Interviewer: What surface of the target does the binder cover?

Designer: A patch of helices and loops on a DUF835 domain-containing protein from unclassified Euryarchaeota, where acidic side chains mix with leucines and arginines. Two helices of a 77-residue minibinder lie across it. All structures and binding effects here are computed predictions, not experimental measurements.

Interviewer: The target sequence is: MELLEGACYLVEEPKPQLSFRVYRELVRQGIPGMCITRVYPDLAREKFGLEDGRVLWLADTPADDVLRPTAIVNLSKAIEVFLEEHPQGGVVLLDGLEYLILRNGYDVVLQFIEHLSDLVVRGRGIVLIPLSPATLDRKEVARVERDLELADTDAWRAELDAREWSRRLGG

The starting binder is: SFKARFRASARIAIKAFRDFRDPGVLAQLRGILRDLRRVYREWRSARDAGDTAARARLEAEHEVVKGKLLDVIERNS

Predicted complex (target, then binder):
């Protein structure tokens, strides 16, 4: 898998399965990771095999590793700080774009995406943003796509499947 | 391959965002990066549809956009 440094990838998929697989693979290669997810962190680690990296929960619960979904500025800052802490490269998985839209409205989240794209393009990090296109109309998806790198999901899935197959044969 | 050419052009554009500070230059680079991404998305659709004429047209359009990118970089270096 060849990913562009300084890119925010839009991963169009019905559920964020491929996005978590890519994130896990990058972190397993030694890249620092931060996963922001709707899934409770202990469950996310178990379900997606996230042994390393940081997991932040997108929820209203006041706790240390929780980001409130309506606090867009805090979300942007957390990503910025993480990427600045890892100038050689880091990977962020932002799971929950649809939930952010539900809680903040489409226009607020679109502005957040534009800001995030600008922030990421100046560094060496990668951001992965899963999106189920069925949750938005085509014009809304097109505006989100404008500032993001469209993931080659079929190619990514094929490469990950081949790596997993090789591990089974070797094991 | 065209995927490799697109990636090379995108890397150049992204690196230029790091190198320049002028808001006008950054606005031009943003427009160029958006154009590179659009051409690549349309090229993928044409490839999947077997539309050889559209693929050739889009590969030529990529070269035009790449020329604009290199010109912006040269003028402002």
């Amino acid at each position: 898998m060849e990913l562009l440094e300084g890119a925010c990838y839009l991963v169009e998929e019905p559920k964020p399965q491929l996005s978590f697989r890519v994130y896990r693979e990058l972190v397993r290669q030694g890249i620092p990771g931060m996963c922001i997810t709707r899934v409770y962190p202990d469950l996310a680690r178990e379900k997606f095999g996230l042994e390393d990296g940081r997991v932040l929960w997108l929820a209203d619960t006041p706790a240390d590793d929780v980001l409130r979904p309506t606090a867009i500025v805090n979300l942007s800052k957390a990503i910025e700080v993480f990427l600045e802490e890892h100038p050689q490269g880091g990977v962020v998985l932002l799971d929950g774009l649809e939930y952010l839209i539900l809680r903040n409205g489409y226009d607020v989240v679109l502005q957040f995406i534009e800001h995030l794209s600008d922030l990421v393009v100046r560094g060496r990090g990668i951001v992965l943003i899963p999106l189920s296109p069925a949750t938005l109309d085509r014009k809304e998806v097109a505006r989100v796509e404008r500032d993001l790198e469209l993931a080659d999901t079929d190619a990514w899935r094929a490469e990950l499947d081949a790596r997993e197959w090789s591990r089974r044969l070797g094991g | 391959s065209f995927k490799a050419r697109f990636r090379a052009s995108a890397r150049i554009a992204i690196k230029a965002f790091r190198d320049f500070r002028d808001p006008g230059v950054l606005a031009q680079l943003r427009g160029i990066l958006r154009d590179l991404r659009r051409v690549y998305r349309e090229w993928r659709s044409a490839r999947d549809a077997g539309d050889t004429a559209a693929r050739a047209r889009l590969e030529a359009e990529h070269e035009v956009v790449k020329g604009k990118l290199l010109d912006v970089i040269e003028r402002n270096s």

Each round changes the best binder so far, the template. What does Arg21→Gly do to binding?

Designer: Nothing appreciable, as predicted, so the template stays. This loop arginine sits near the target's Arg122, while glycine makes no lasting contact. That pairing of like charges apparently costs little.

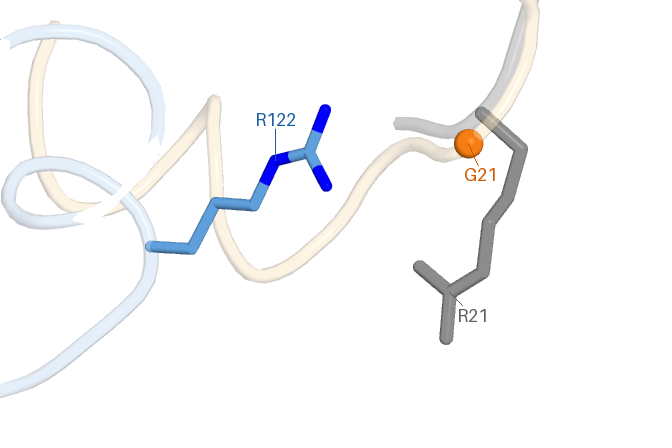
Arg21→Gly beside target Arg122, with the old side chain gray, the new one orange and target residues blue. Dashes in these pictures mark polar contacts in a single prediction; some don't hold up in repeat predictions, and the text doesn't count them.

Interviewer: Is the Arg34→Gln version a better binder than the template?

Designer: No, it is predicted to be far poorer. On helix 2, Arg34 rests against the target's Arg146 and forms a salt bridge with its Asp147. With neutral glutamine the binder has no reliable placement, suggesting that the bridge outweighs the nearby repulsion.

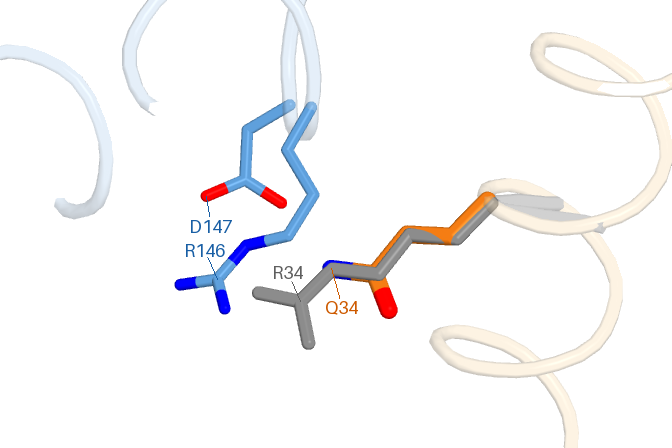
Arg34→Gln on the earlier pose, with target Arg146 and Asp147.

Interviewer: Do Phe6→Asp and Arg37→Pro together reduce affinity?

Designer: Yes, predicted affinity falls sharply, and no clear binding mode remains. Phe6 on helix 1 touches the target's Glu149, which also pairs with the binder's Arg37 on helix 2. Aspartate could repel that glutamate and proline could distort the helix, but their effects cannot be separated.

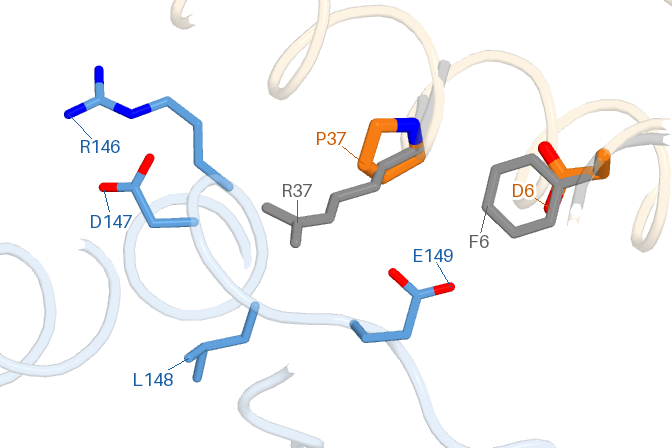
Phe6→Asp and Arg37→Pro on the earlier pose, with target Arg146 through Glu149.

Interviewer: How would you sum up Arg41→Val with Arg44→Tyr?

Designer: A steep predicted decline. On helix 2, Arg41 leans on the target's Leu150, and Arg44 grazes the same loop. The variant finds no dependable position. Valine may be too short, though either change could be responsible.

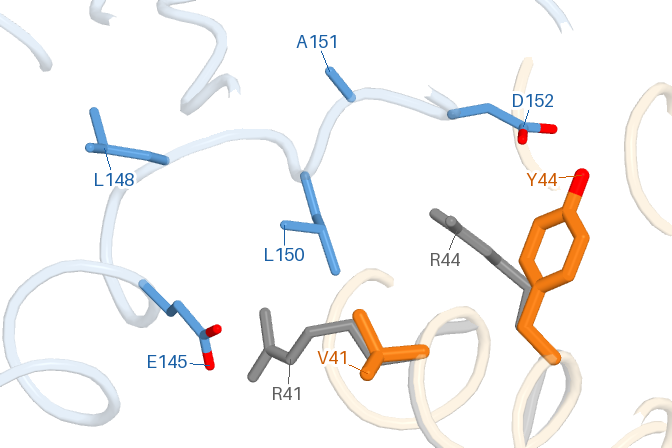
Arg41→Val and Arg44→Tyr on the earlier pose, with target Glu145, Leu150 and Asp152.

Interviewer: Does Arg7→Met make a better binder?

Designer: Yes, a far better one by prediction, and it becomes the template. Position 7 on helix 1 trades a salt bridge to the target's Glu2 for packing against its Glu2, Leu3 and Leu4. The binder's Arg11 takes over that bridge and its Ala10 meets target Leu4, although its Lys3 loses a bridge to target Asp152. Removing a bulky charge from beside the leucines may be the benefit.

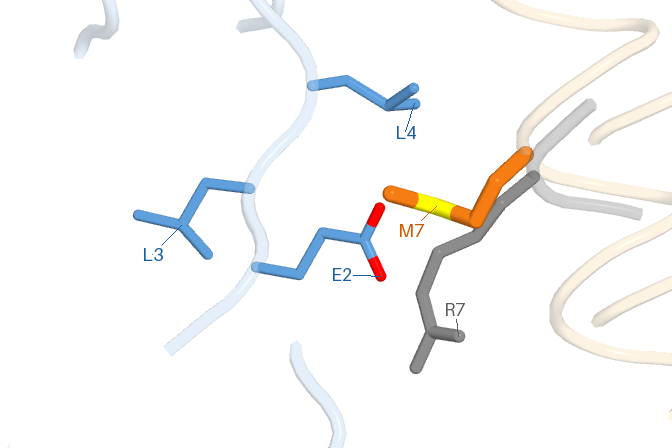
Arg7→Met with target Glu2, Leu3 and Leu4.

Interviewer: Does Arg37→Leu lower affinity?

Designer: Yes, modelled affinity drops greatly. Arg37 hydrogen-bonds to the backbone of the target's Asp147 and pairs with its Glu149. A leucine side chain can do neither, which probably explains why the docking becomes uncertain.

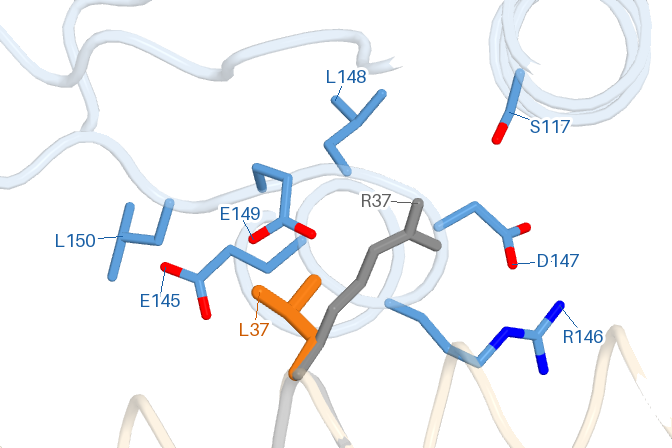
Arg37→Leu on the earlier pose, with target Ser117 and Glu145 through Leu150.

Interviewer: Briefly, what follows from Arg30→Val?

Designer: A large predicted decline. Arg30 on helix 2 forms a salt bridge with Asp118 on a target helix. With short, uncharged valine, no convincing pose emerges, so this bridge looks like an anchor.

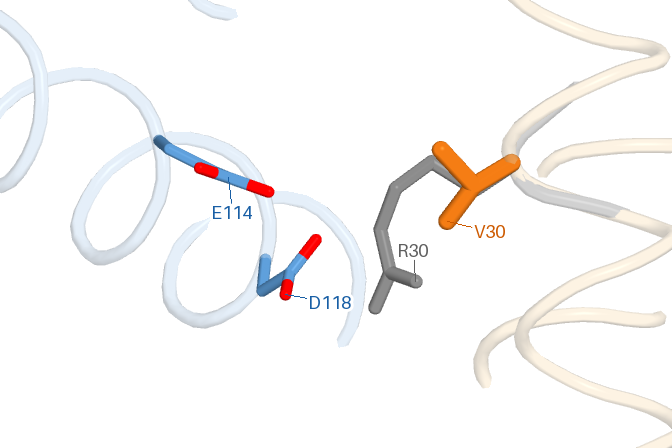
Arg30→Val on the earlier pose, with target Glu114 and Asp118.

Interviewer: Does Phe6→Tyr with Ser45→Arg beat the template?

Designer: Yes, it is predicted to bind better, and both changes carry forward. Phe6 lies against the target's Leu4 in the template, whereas tyrosine meets its Glu149 and adds a hydrogen bond. On helix 2, Ser45 has no stable partner, but arginine forms a salt bridge with target Glu145, as the binder's Arg41 now does too. Both changes suit acidic neighbours, and neither can take sole credit.

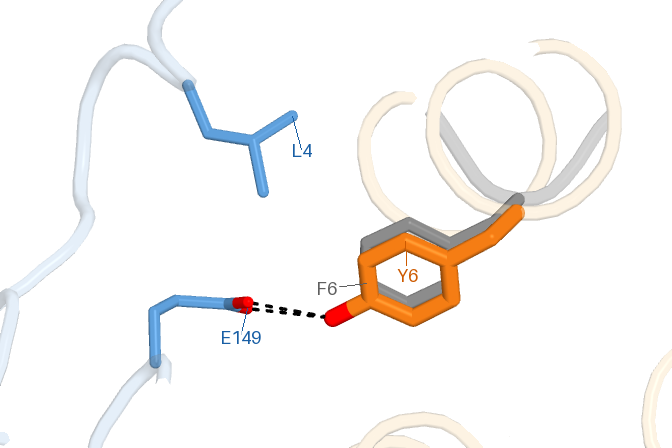
Phe6→Tyr with target Leu4 and Glu149.

Interviewer: Does Arg44→Met reduce affinity?

Designer: No, computed affinity rises, making this the template. Arg44 touches the target's Leu150 and hydrogen-bonds to its backbone. Methionine gives up that bond and lies against target Leu150 and Asp152. Its flexible, unbranched chain may fit this loop more snugly.

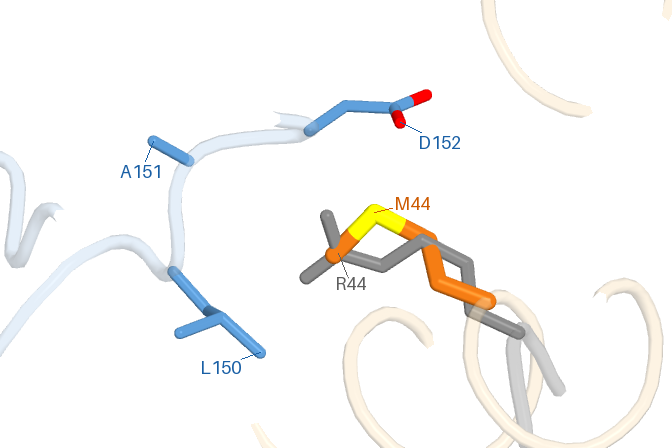
Arg44→Met with target Leu150, Ala151 and Asp152.

Interviewer: What is the short verdict on Arg41→Phe?

Designer: A severe decline in predicted binding. Arg41 holds the target's Glu145 by a salt bridge and a backbone hydrogen bond while resting on its Leu150. With phenylalanine the placement is unresolved, plausibly because the ring cannot replace those polar links.

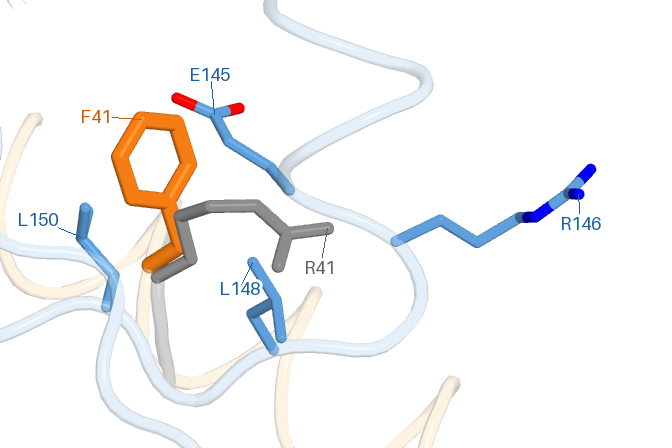
Arg41→Phe on the earlier pose, with target Glu145, Arg146, Leu148 and Leu150.

Interviewer: Is the binder better with Met44→Leu and Gly67→Ala?

Designer: No, it is predicted to be much poorer, with no well-defined pose. Branched leucine may not reproduce methionine's fit against the target's Leu150 and Asp152. The binder's Gly67, on helix 3, has no regular target contact, but alanine there might disturb the fold. The cause stays open.

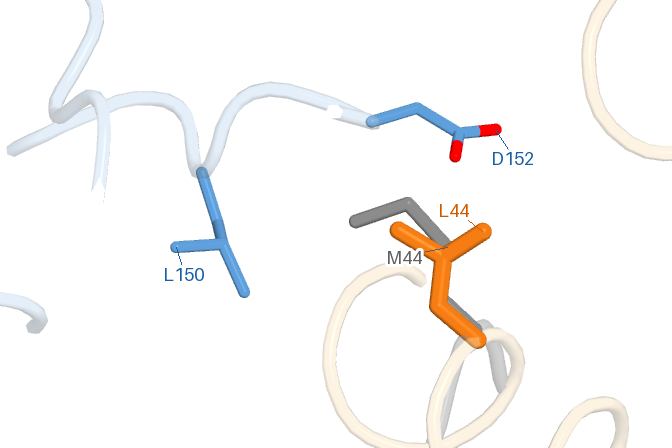
Met44→Leu on the earlier pose, with target Leu150 and Asp152.

Interviewer: Does Met7→Ala cost affinity?

Designer: No, predicted affinity holds about steady, and the template keeps methionine. Alanine only brushes the target's Leu4, where methionine covers its Glu2 through Leu4. The earlier gain therefore seems to owe more to losing arginine than to methionine's packing.

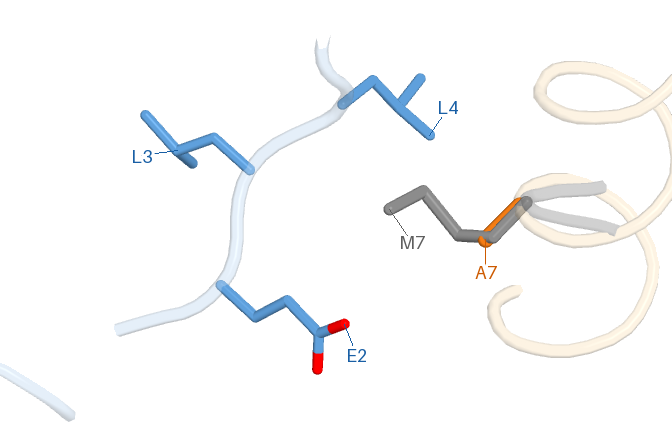
Met7→Ala with target Glu2, Leu3 and Leu4.

Interviewer: In brief, what does Arg18→Tyr do?

Designer: It brings a large predicted decline. Arg18 on helix 1 lies along the target's Arg122 and hydrogen-bonds to the backbone of its Gly123. The variant docks differently, with tyrosine against target Trp156. Perhaps the large ring cannot keep a backbone bond at the original loop.

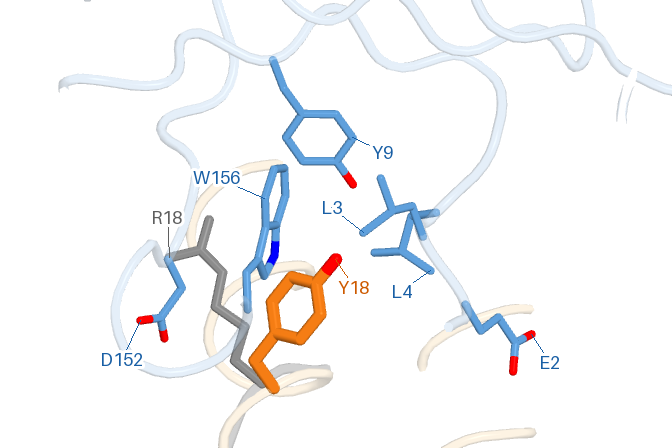
Arg18→Tyr with the old binder laid onto the new pose, near target Leu4, Tyr9 and Trp156.

Interviewer: Is the Arg55→Met version better than the template?

Designer: No, they are predicted to be on par, so the template stands. Neither side chain engages the target consistently from this site on helix 3.

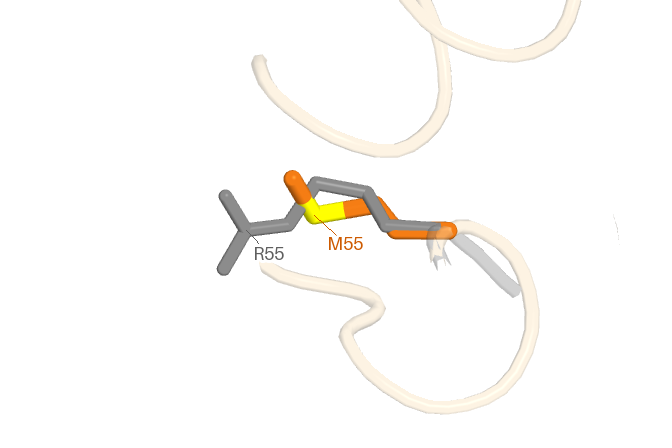
Arg55→Met, with no target residue near enough to draw.

Interviewer: Does Arg47→Tyr weaken binding?

Designer: Yes, affinity is expected to decrease. Arg47 on helix 2 pairs with the target's Asp152, while tyrosine finds no lasting partner. The loss is milder than at binder positions 30 or 34, suggesting a supporting salt bridge.

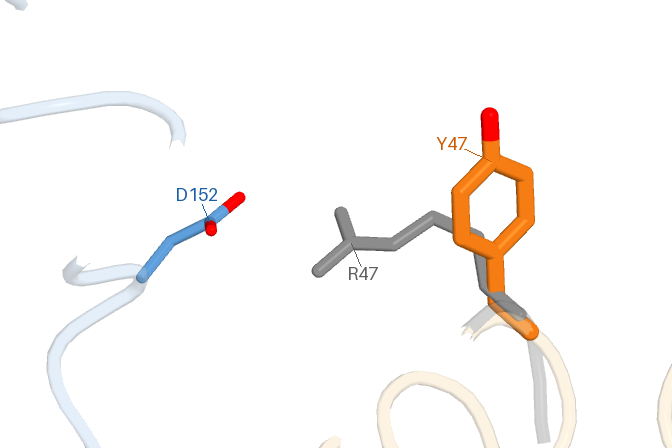
Arg47→Tyr with target Asp152.

Interviewer: How would you describe the effect of Arg34→Asp?

Designer: A major predicted decline. The salt bridge to the target's Asp147 disappears, and the binder shifts to another pose with the new aspartate unengaged. Two acids would probably repel in the original pose, though the glutamine result suggests that losing arginine is damaging enough.

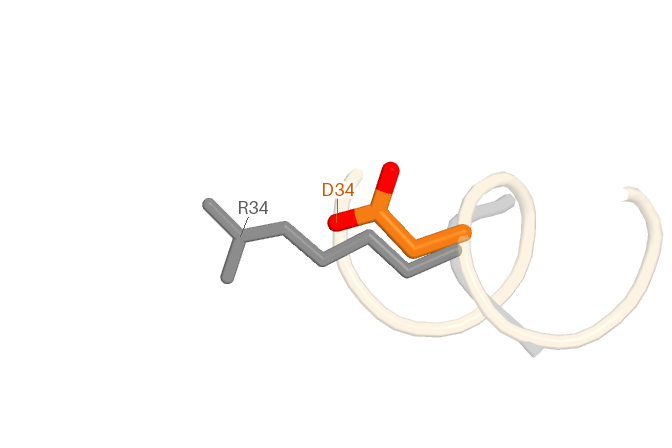
Arg34→Asp with the old binder laid onto the new pose and no target residue near enough to draw.

Interviewer: Does Arg18→His give a better binder?

Designer: No, the predictions put them level, and arginine stays. Histidine still touches the target's Arg122, and hydrogen-bonds to the backbone of its Val121 and Arg122 instead of Gly123. Set beside tyrosine, this suggests that bonding to the loop's backbone matters more than charge.

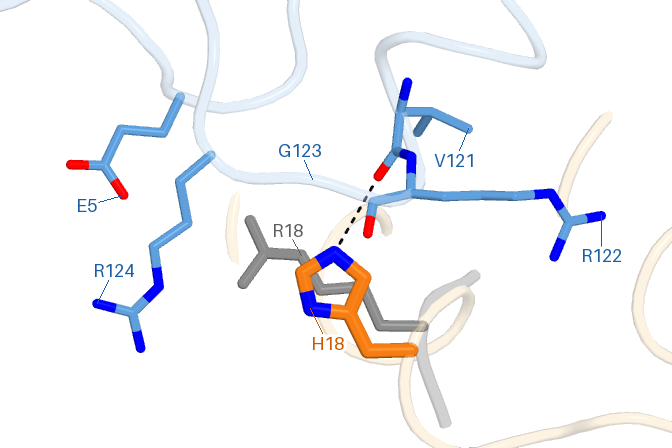
Arg18→His with target Glu5 and Val121 through Arg124.

Interviewer: Which design is best overall?

Designer: The one carrying Phe6→Tyr, Arg7→Met, Arg44→Met and Ser45→Arg, predicted to bind far better than the start. Its sequence is: SFKARYMASARIAIKAFRDFRDPGVLAQLRGILRDLRRVYREWMRARDAGDTAARARLEAEHEVVKGKLLDVIERNS

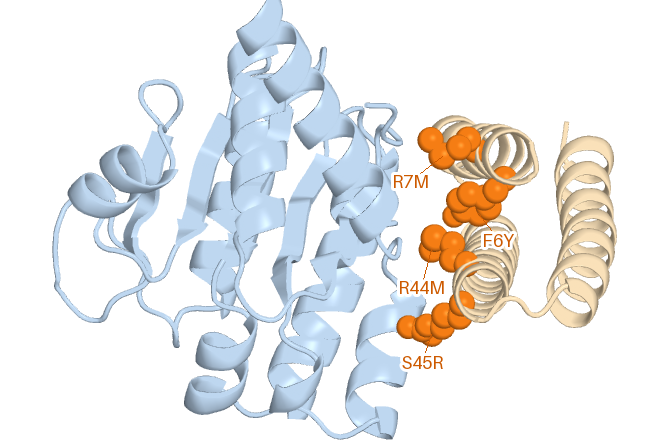
The final complex, with the target pale blue, the binder pale orange and side chains that differ from the start as orange spheres.

Interviewer: What does this target want from a binder?

Designer: The predictions favor a row of arginines on helix 2. Binder positions 30, 34, 37 and 41 pair with the target's Asp118, Asp147, Glu149 and Glu145 respectively, with further salt bridges from positions 45 and 47. Position 44 does better with methionine against the target's Leu150 loop.

On helix 1, they favor an uncharged residue such as methionine or alanine at 7, and arginine or histidine at 18 to bond with the target's backbone. Tyrosine at 6 is favored together with arginine at 45. The binder's Ile14 and Phe17 cover target Val121, though no round tests them. The predictions argue against arginine at 7, tyrosine at 18 and, above all, giving up the central arginines of helix 2 for neutral or acidic side chains.